Mutating a nanobody against a Rosistilla BON domain protein

The target was a BON domain protein from Rosistilla, possibly a single domain of the full protein: MITETFATQIDNEPLQIRVDSVIRQHPHLRGMGIRPHAEGQNVVLSGTVRSYFIKQMAQEAVRSVPGADRVDNQIEVHW

The starting nanobody, numbered sequentially rather than by an antibody scheme, was: EVQLVESGGGVVQPGGSLRLSCVASRITVRDHDMAWYRQTPGNQRDWLATIPSSGSTEYADSVKGRFTVSRDNAKNTVYLQMNSLRPEDTALYYCRDLTTNYWGQGTLVTVSS

Backbone model:
């Protein structure tokens, strides 16, 4: 079995695809209903999560994506 | 498991056309965001086009006006129509389901006189 493969470098990929991929592949964010939306260089995060740690992780994961200049974290925390 | 099988690659002269097919199983292409990529030896994969489940198709500048992506929901297939092919279009072409992040194994296109 091939061990964990880190992100393939892909040239000219739109920001929306990259942020979707980060969320969908993240072991703590996937399946949580987090919805990134890219417009230009801005990413809006929406959805509802059960902890502030998840909300913060989502922001940091997306902030690490090249081309995500501004992250507007609109994720709601509902405990 | 999702399976994506690309076909339609081959050898074609400059200025020619090819249509690539990506047949999907265990997903419904109507409901998924699908995309085409290509890779030349020694280089990174390049994004070419996206056909979202809803909304407009998008294209990389290098292929805009020459390539068209489309979908046939009855055949569960995504197509890439490639016109006005150039030697620089020679590559291994991949279909990707952006919704599940699954890749096909690719089909080879060679543009040569």

All structures and binding outcomes described here are computational predictions, and none comes from an assay.

The first candidate carried R96Y, in the nanobody's CDR3, and was predicted to bind more weakly than the starting design. Arg96 had formed a salt bridge with Glu13, in a loop of the target. With tyrosine there, the complex could not be modelled reliably, so no new contacts could be read. Replacing a flexible, positively charged side chain with a neutral ring beside that glutamate was a plausible cause. The starting design remained the template, the best design so far and the one on which the next mutation was made.

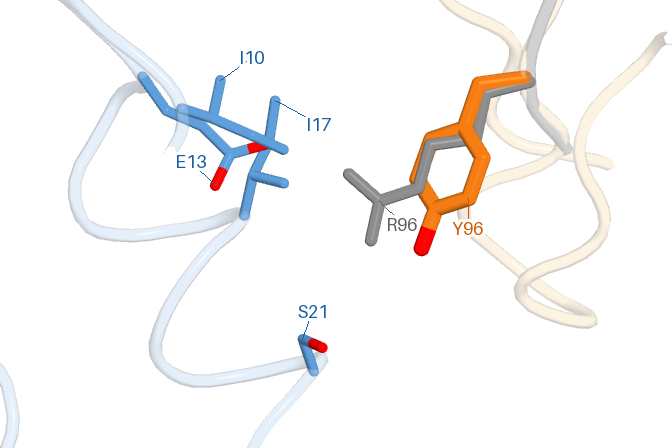
R96Y laid onto the template's pose near target Ile10, Glu13, Ile17 and Ser21, with the old side chain gray, the new one orange and the target's residues blue. These views use one predicted model apiece and draw its polar contacts as dashes; the discussion ignores those that don't recur across predictions.

L98I, also in CDR3, was disfavored by the calculation. Leu98 had packed against Ile17 on the target's helix, and its backbone had made a hydrogen bond to the target's Arg24. The isoleucine variant gave no dependable binding pose. The two side chains are equally large and similarly hydrophobic, but isoleucine branches closer to the backbone, which suggested that shape mattered at this position.

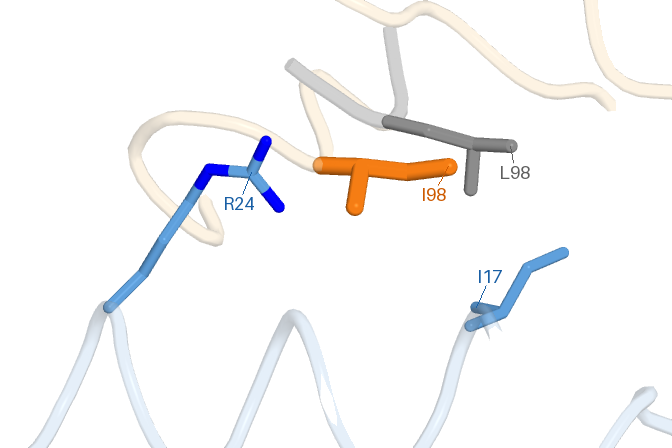
L98I with target Ile17 and Arg24.

The next candidate, T99E in CDR3, left predicted affinity essentially unchanged. Thr99 had only grazed the target's Arg24, whereas Glu99 formed a salt bridge with it. An added charge pair does not always pay, because both partners must give up some contact with water and some freedom of movement. Those costs may have cancelled the gain here, and the mutation was not kept.

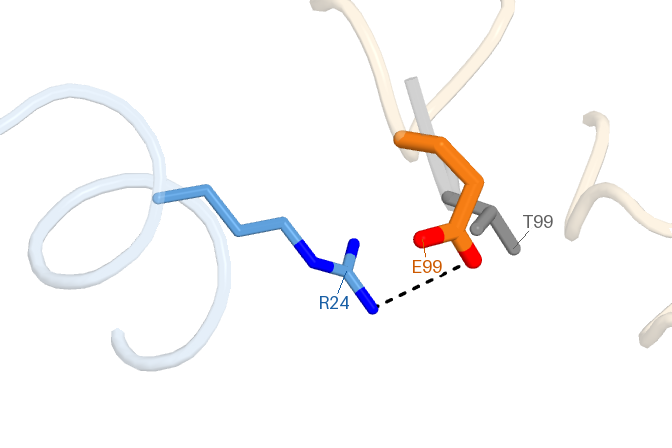
T99E with target Arg24.

E58F+N101D, which altered CDR2 and CDR3 together, was inferior by the score. The nanobody's Glu58 had made no lasting contact with the target, and its Asn101 had lain just within reach of the target's Gln25. The double mutant could not be placed on the target with confidence. One mutation exchanged a charge for an aromatic ring and the other added a charge at the edge of the interface, but their effects could not be separated.

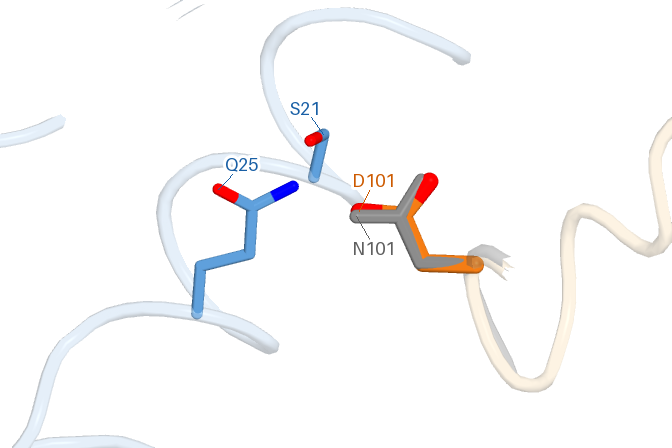
N101D laid onto the template's pose near target Ser21 and Gln25.

With P52W in CDR2, the nanobody was predicted to bind much more tightly. Pro52 had had no steady partner, while Trp52 packed against Gln16 and Ile17 on the target's helix. The broad indole ring probably covered surface that the small proline could not reach. Elsewhere, the backbone hydrogen bonds from framework residues Arg45 and Trp47 to the target's Asp11 disappeared. So did a close approach between the nanobody's Asp46 and that same aspartate, and separating those like charges may also have helped. This candidate became the template.

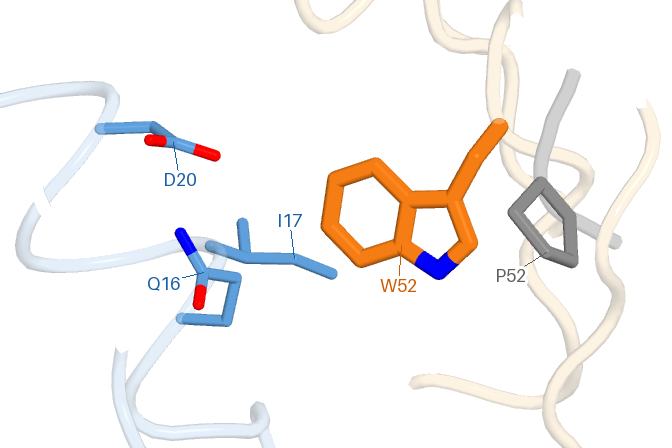
P52W with target Gln16, Ile17 and Asp20.

R96Y was then made on the Trp52 template and was strongly disfavored by the calculation. Once again, an arginine paired with the target's Glu13 gave way to a tyrosine, and no trustworthy pose emerged. The added packing in CDR2 evidently could not make up for this change in CDR3.

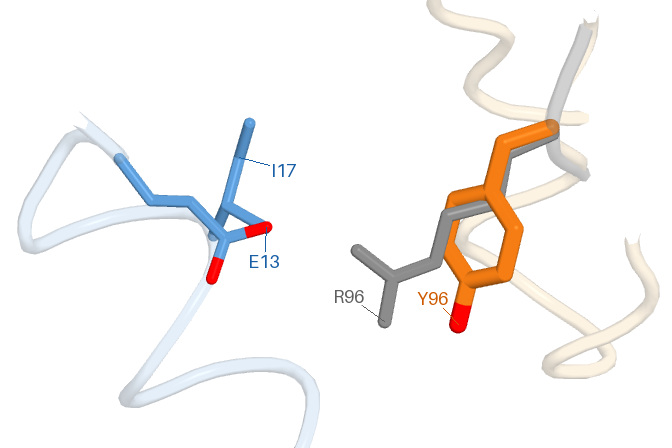
R96Y laid onto the template's pose near target Glu13 and Ile17.

T28A, in CDR1, made no appreciable difference to the score. Neither threonine nor alanine made a persistent contact with the target, so removing the hydroxyl and a methyl group had little to disturb at the interface. The template kept Thr28.

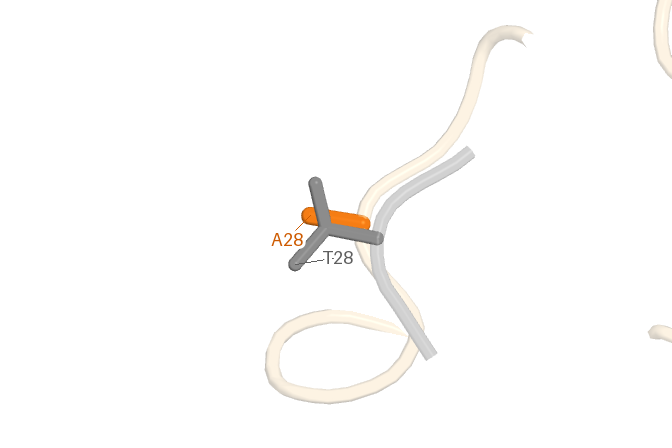
T28A, with no target residue close enough to be drawn.

For T50I+L98I, in CDR2 and CDR3, predicted affinity was lower. Thr50 had only brushed the target's Ile17, and Ile50 packed against it. Ile98 also packed on Ile17, but lacked the backbone hydrogen bond that Leu98 had made to the target's Arg24. In the framework, Trp47 lost a backbone hydrogen bond to the target's Asn12. The earlier arrangement around target Asp11 returned, with backbone bonds from Arg45 and Trp47 and the like charge of Asp46 close by. Since L98I had been disfavored alone, it was the likelier culprit, although the effect of Ile50 remained unknown. Neither mutation was carried forward.

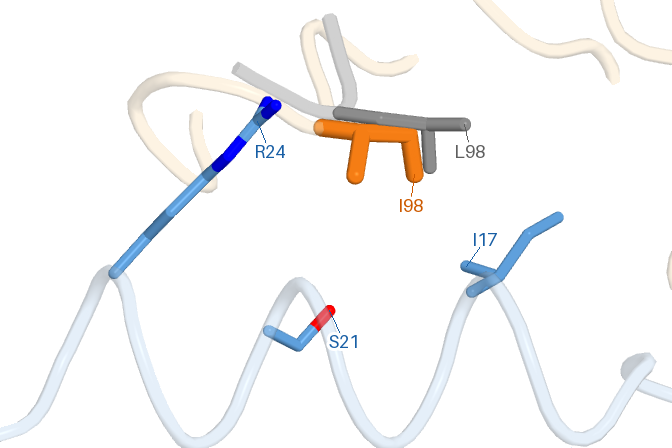
L98I with target Ile17, Ser21 and Arg24.

The CDR3 mutation R96K scored about level with the template. Arg96 had been bridged to the target's Glu13, but Lys96 held no steady contact at all. That particular salt bridge therefore seemed dispensable. Lysine retains a positive charge on a long, flexible chain, and this may have been enough near the acidic target loop. With nothing gained, arginine stayed.

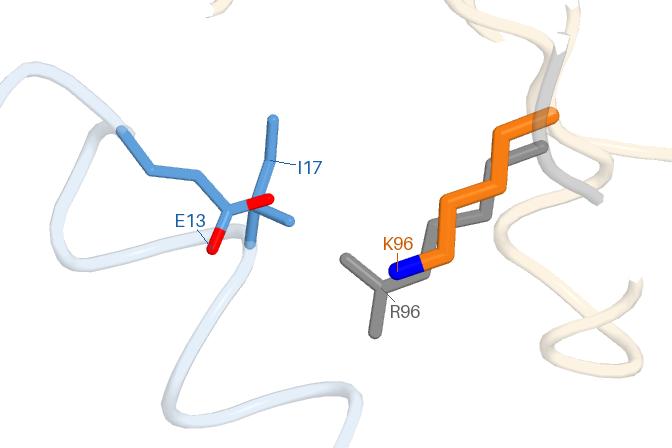
R96K with target Glu13 and Ile17.

The candidate carrying L98F in CDR3 was predicted to bind far more weakly. Leucine's packing on target Ile17 and its backbone bond to target Arg24 gave way to a model too uncertain to interpret. Phenylalanine is hydrophobic too, but larger, flat and rigid. Taken with the isoleucine result, this pointed to a site that fitted leucine closely and would not accept just any nonpolar group.

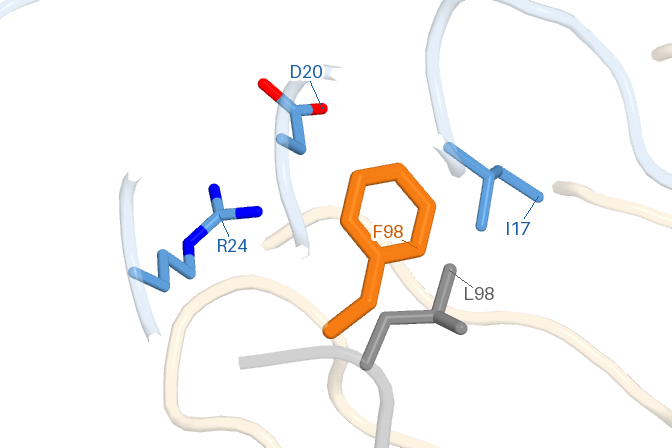
L98F with target Ile17, Asp20 and Arg24.

W52T+T99D, spanning CDR2 and CDR3, was markedly inferior by the score. Thr52 made no lasting contact where tryptophan had packed on the target's Gln16 and Ile17. Asp99 turned the faint contact of Thr99 with target Arg24 into a salt bridge. Given the large predicted gain from introducing Trp52, and the neutral result of a similar bridge from Glu99, the lost ring was the more probable explanation. Asp99 was not examined alone, however, and could have contributed.

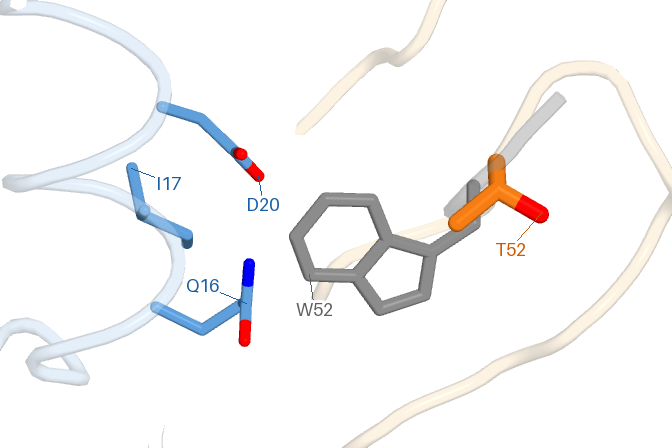
W52T with target Gln16, Ile17 and Asp20.

Predicted affinity was also much lower for N101R, in CDR3. Asn101 had made light contact with the target's Gln25, and the arginine variant yielded no reliable pose. A long, positively charged side chain might have crowded this part of the helix or been repelled by the target's nearby Arg24, but there were no dependable contacts to confirm either idea.

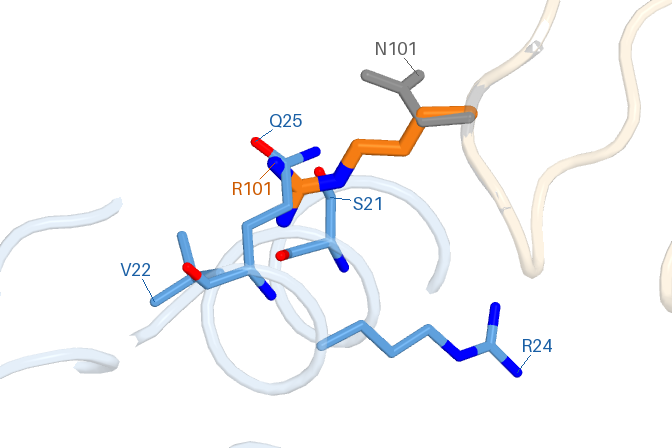
N101R laid onto the template's pose near target Ser21, Val22, Arg24 and Gln25.

T50V, in CDR2, was favored by the calculation. Valine has nearly the shape of threonine, with a methyl group in place of the hydroxyl, and it packed on the target's Ile17 where threonine had scarcely reached it. Framework Trp47 also gained packing against the target's Asn12 and Glu13. A wholly nonpolar side chain probably suited the neighboring isoleucine better, without requiring extra room. Val50 joined Trp52 in the template.

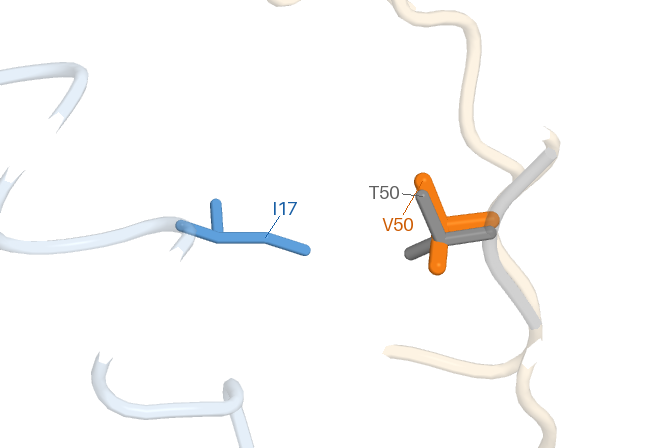
T50V with target Ile17.

On the template containing Val50 and Trp52, R96Y was predicted to bind much more weakly. This time a pose was obtained, but the nanobody had shifted. In place of the arginine's salt bridge to target Glu13, Tyr96 packed on and hydrogen-bonded to target Asp20. Framework Gln44 gained a hydrogen bond to the target's Gln25, and both Trp52 and Glu58 packed on the target's Pro14. Meanwhile, framework Tyr37 left target Ile10, and Asp33 in CDR1 lost its salt bridge to target Arg24 along with its unfavorable closeness to target Asp20. The new contacts apparently belonged to a poorer overall fit, a reminder to judge any added hydrogen bond together with what was given up to make it.

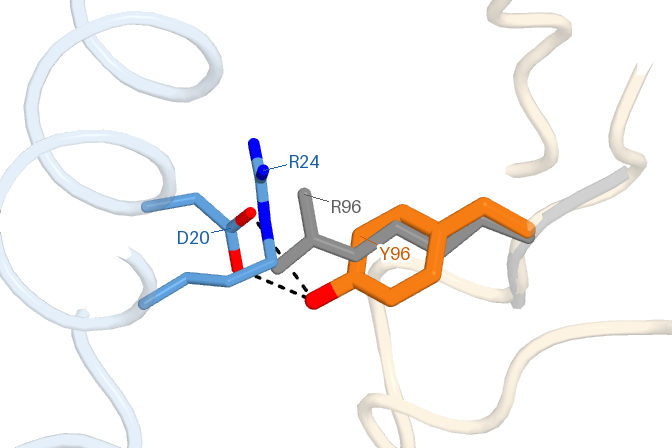
R96Y with target Asp20 and Arg24, the previous nanobody laid onto the new pose.

T99N+T100D, at adjacent CDR3 positions, was superior by the score. Asn99 packed against the target's Arg24, which threonine had only skimmed. Position 100 had no steady target contact as either threonine or aspartate. The closer fit to Arg24 was the visible change, but Asp100 could have acted through loop shape or longer-range electrostatics, so the credit belonged to the pair. Both mutations entered the template.

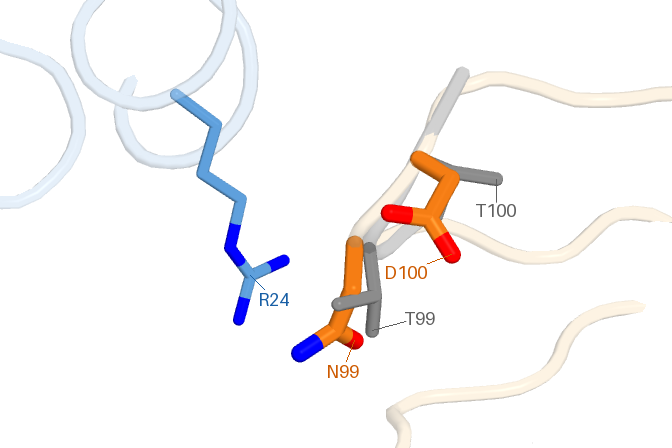
T99N+T100D with target Arg24.

N99F, at one of those CDR3 positions, gave lower predicted affinity. Phe99 packed on the target's Arg24 just as Asn99 had, so the contacts did not explain the decline. Aromatic rings can stack well on arginine, but a small polar side chain may have been better suited to this spot in the loop. Asn99 was retained.

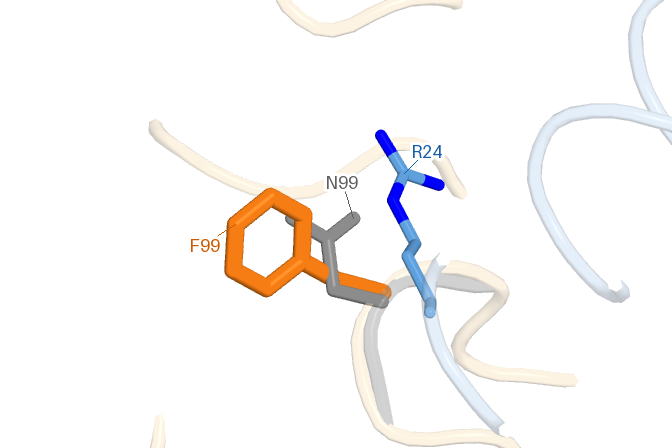
N99F with target Arg24.

The calculation heavily disfavored R96L in CDR3. With leucine replacing the arginine that had paired with target Glu13, no credible pose was found. Both uncharged replacements, tyrosine and leucine, had now fared poorly, whereas lysine had been tolerated. The simplest inference was that position 96 needed a positive charge, even when it formed no steady salt bridge.

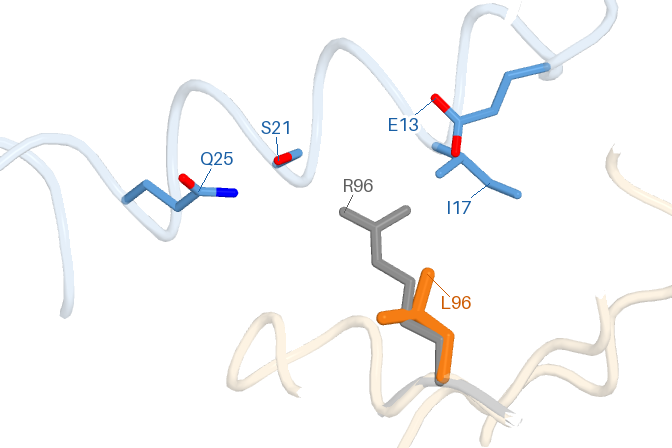
R96L laid onto the template's pose near target Glu13, Ile17, Ser21 and Gln25.

D33Y+L98K, in CDR1 and CDR3, was predicted to bind far more weakly. Asp33 had formed a salt bridge with the target's Arg24 while lying near the like-charged Asp20, and Tyr33 simply packed on Arg24. Lys98 gave up leucine's packing on target Ile17 and its backbone bond to Arg24, and paired with target Glu13 instead. The pose shifted, and Arg96 lost its own bridge to Glu13, Trp52 came off target Gln16, and Asn101 lost a hydrogen bond to target Gln25. Putting a charge into a hydrophobic contact may have driven the rearrangement, but the loss of Asp33 could also have been responsible.

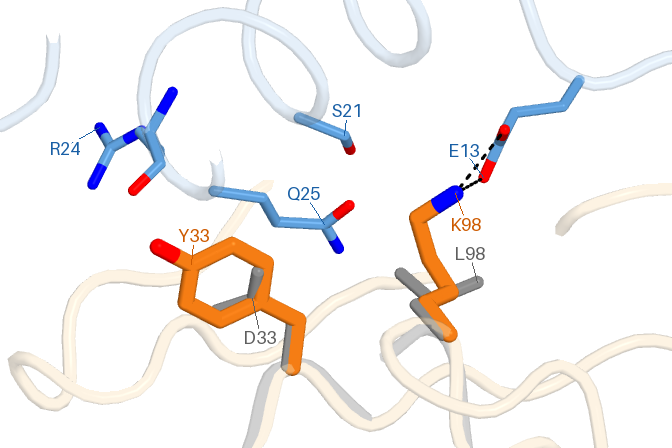
D33Y+L98K with target Glu13, Ser21, Arg24 and Gln25, the previous nanobody laid onto the new pose.

The candidate with W52N in CDR2 was inferior by the score. Asn52 kept none of tryptophan's packing on the target's Gln16 and Ile17, and the hydrogen bond from Asn101 in CDR3 to target Gln25 was lost as well. As a single mutation, it supported the inference that position 52 needed a large side chain to reach the helix. The template was left as it was.

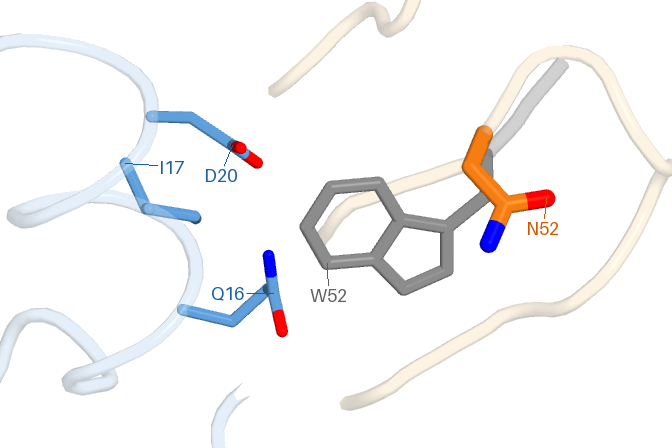
W52N with target Gln16, Ile17 and Asp20.

The best design overall carried T50V+P52W+T99N+T100D. It was predicted to bind much more tightly than the starting nanobody, and its interface was modelled with confidence.

Its sequence was: EVQLVESGGGVVQPGGSLRLSCVASRITVRDHDMAWYRQTPGNQRDWLAVIWSSGSTEYADSVKGRFTVSRDNAKNTVYLQMNSLRPEDTALYYCRDLNDNYWGQGTLVTVSS

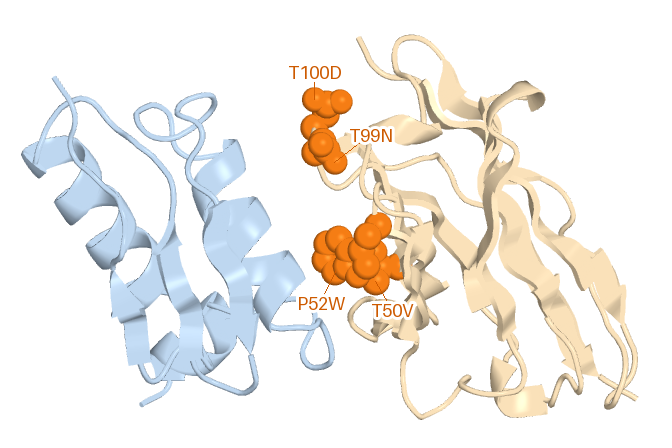
The whole final complex, with the target pale blue, the nanobody pale orange and the side chains that differ from the start shown as orange spheres.

Taken together, the predictions favored a binder that surrounded the target's Ile17 with well-fitted nonpolar side chains: Trp47, Val50, Trp52 and Leu98. A large ring at position 52, reaching target Gln16 as well, brought the greatest predicted gain. Position 50 did better with valine than with threonine, and position 98 preferred leucine to isoleucine or phenylalanine. Along the target's loop, framework Tyr37, Arg45 and Trp103 packed on Ile10, Gln44 lay against Gln9, and Trp47 covered Asn12 through Pro14, although none of these framework residues was varied.

Around that packing, the predictions favored a positive side chain at position 96, near target Glu13, and small polar residues farther along the helix. There Asp33 paired with target Arg24, Asn99 (introduced together with Asp100) packed against it, and Asn101 hydrogen-bonded to target Gln25. The changes to avoid, by the calculation, were removing the charge at 96, shrinking Trp52, reshaping Leu98, and placing phenylalanine at 99 or arginine at 101. An extra salt bridge to Arg24 brought no predicted benefit by itself, and the single mutations that raised predicted affinity both added packing against Ile17.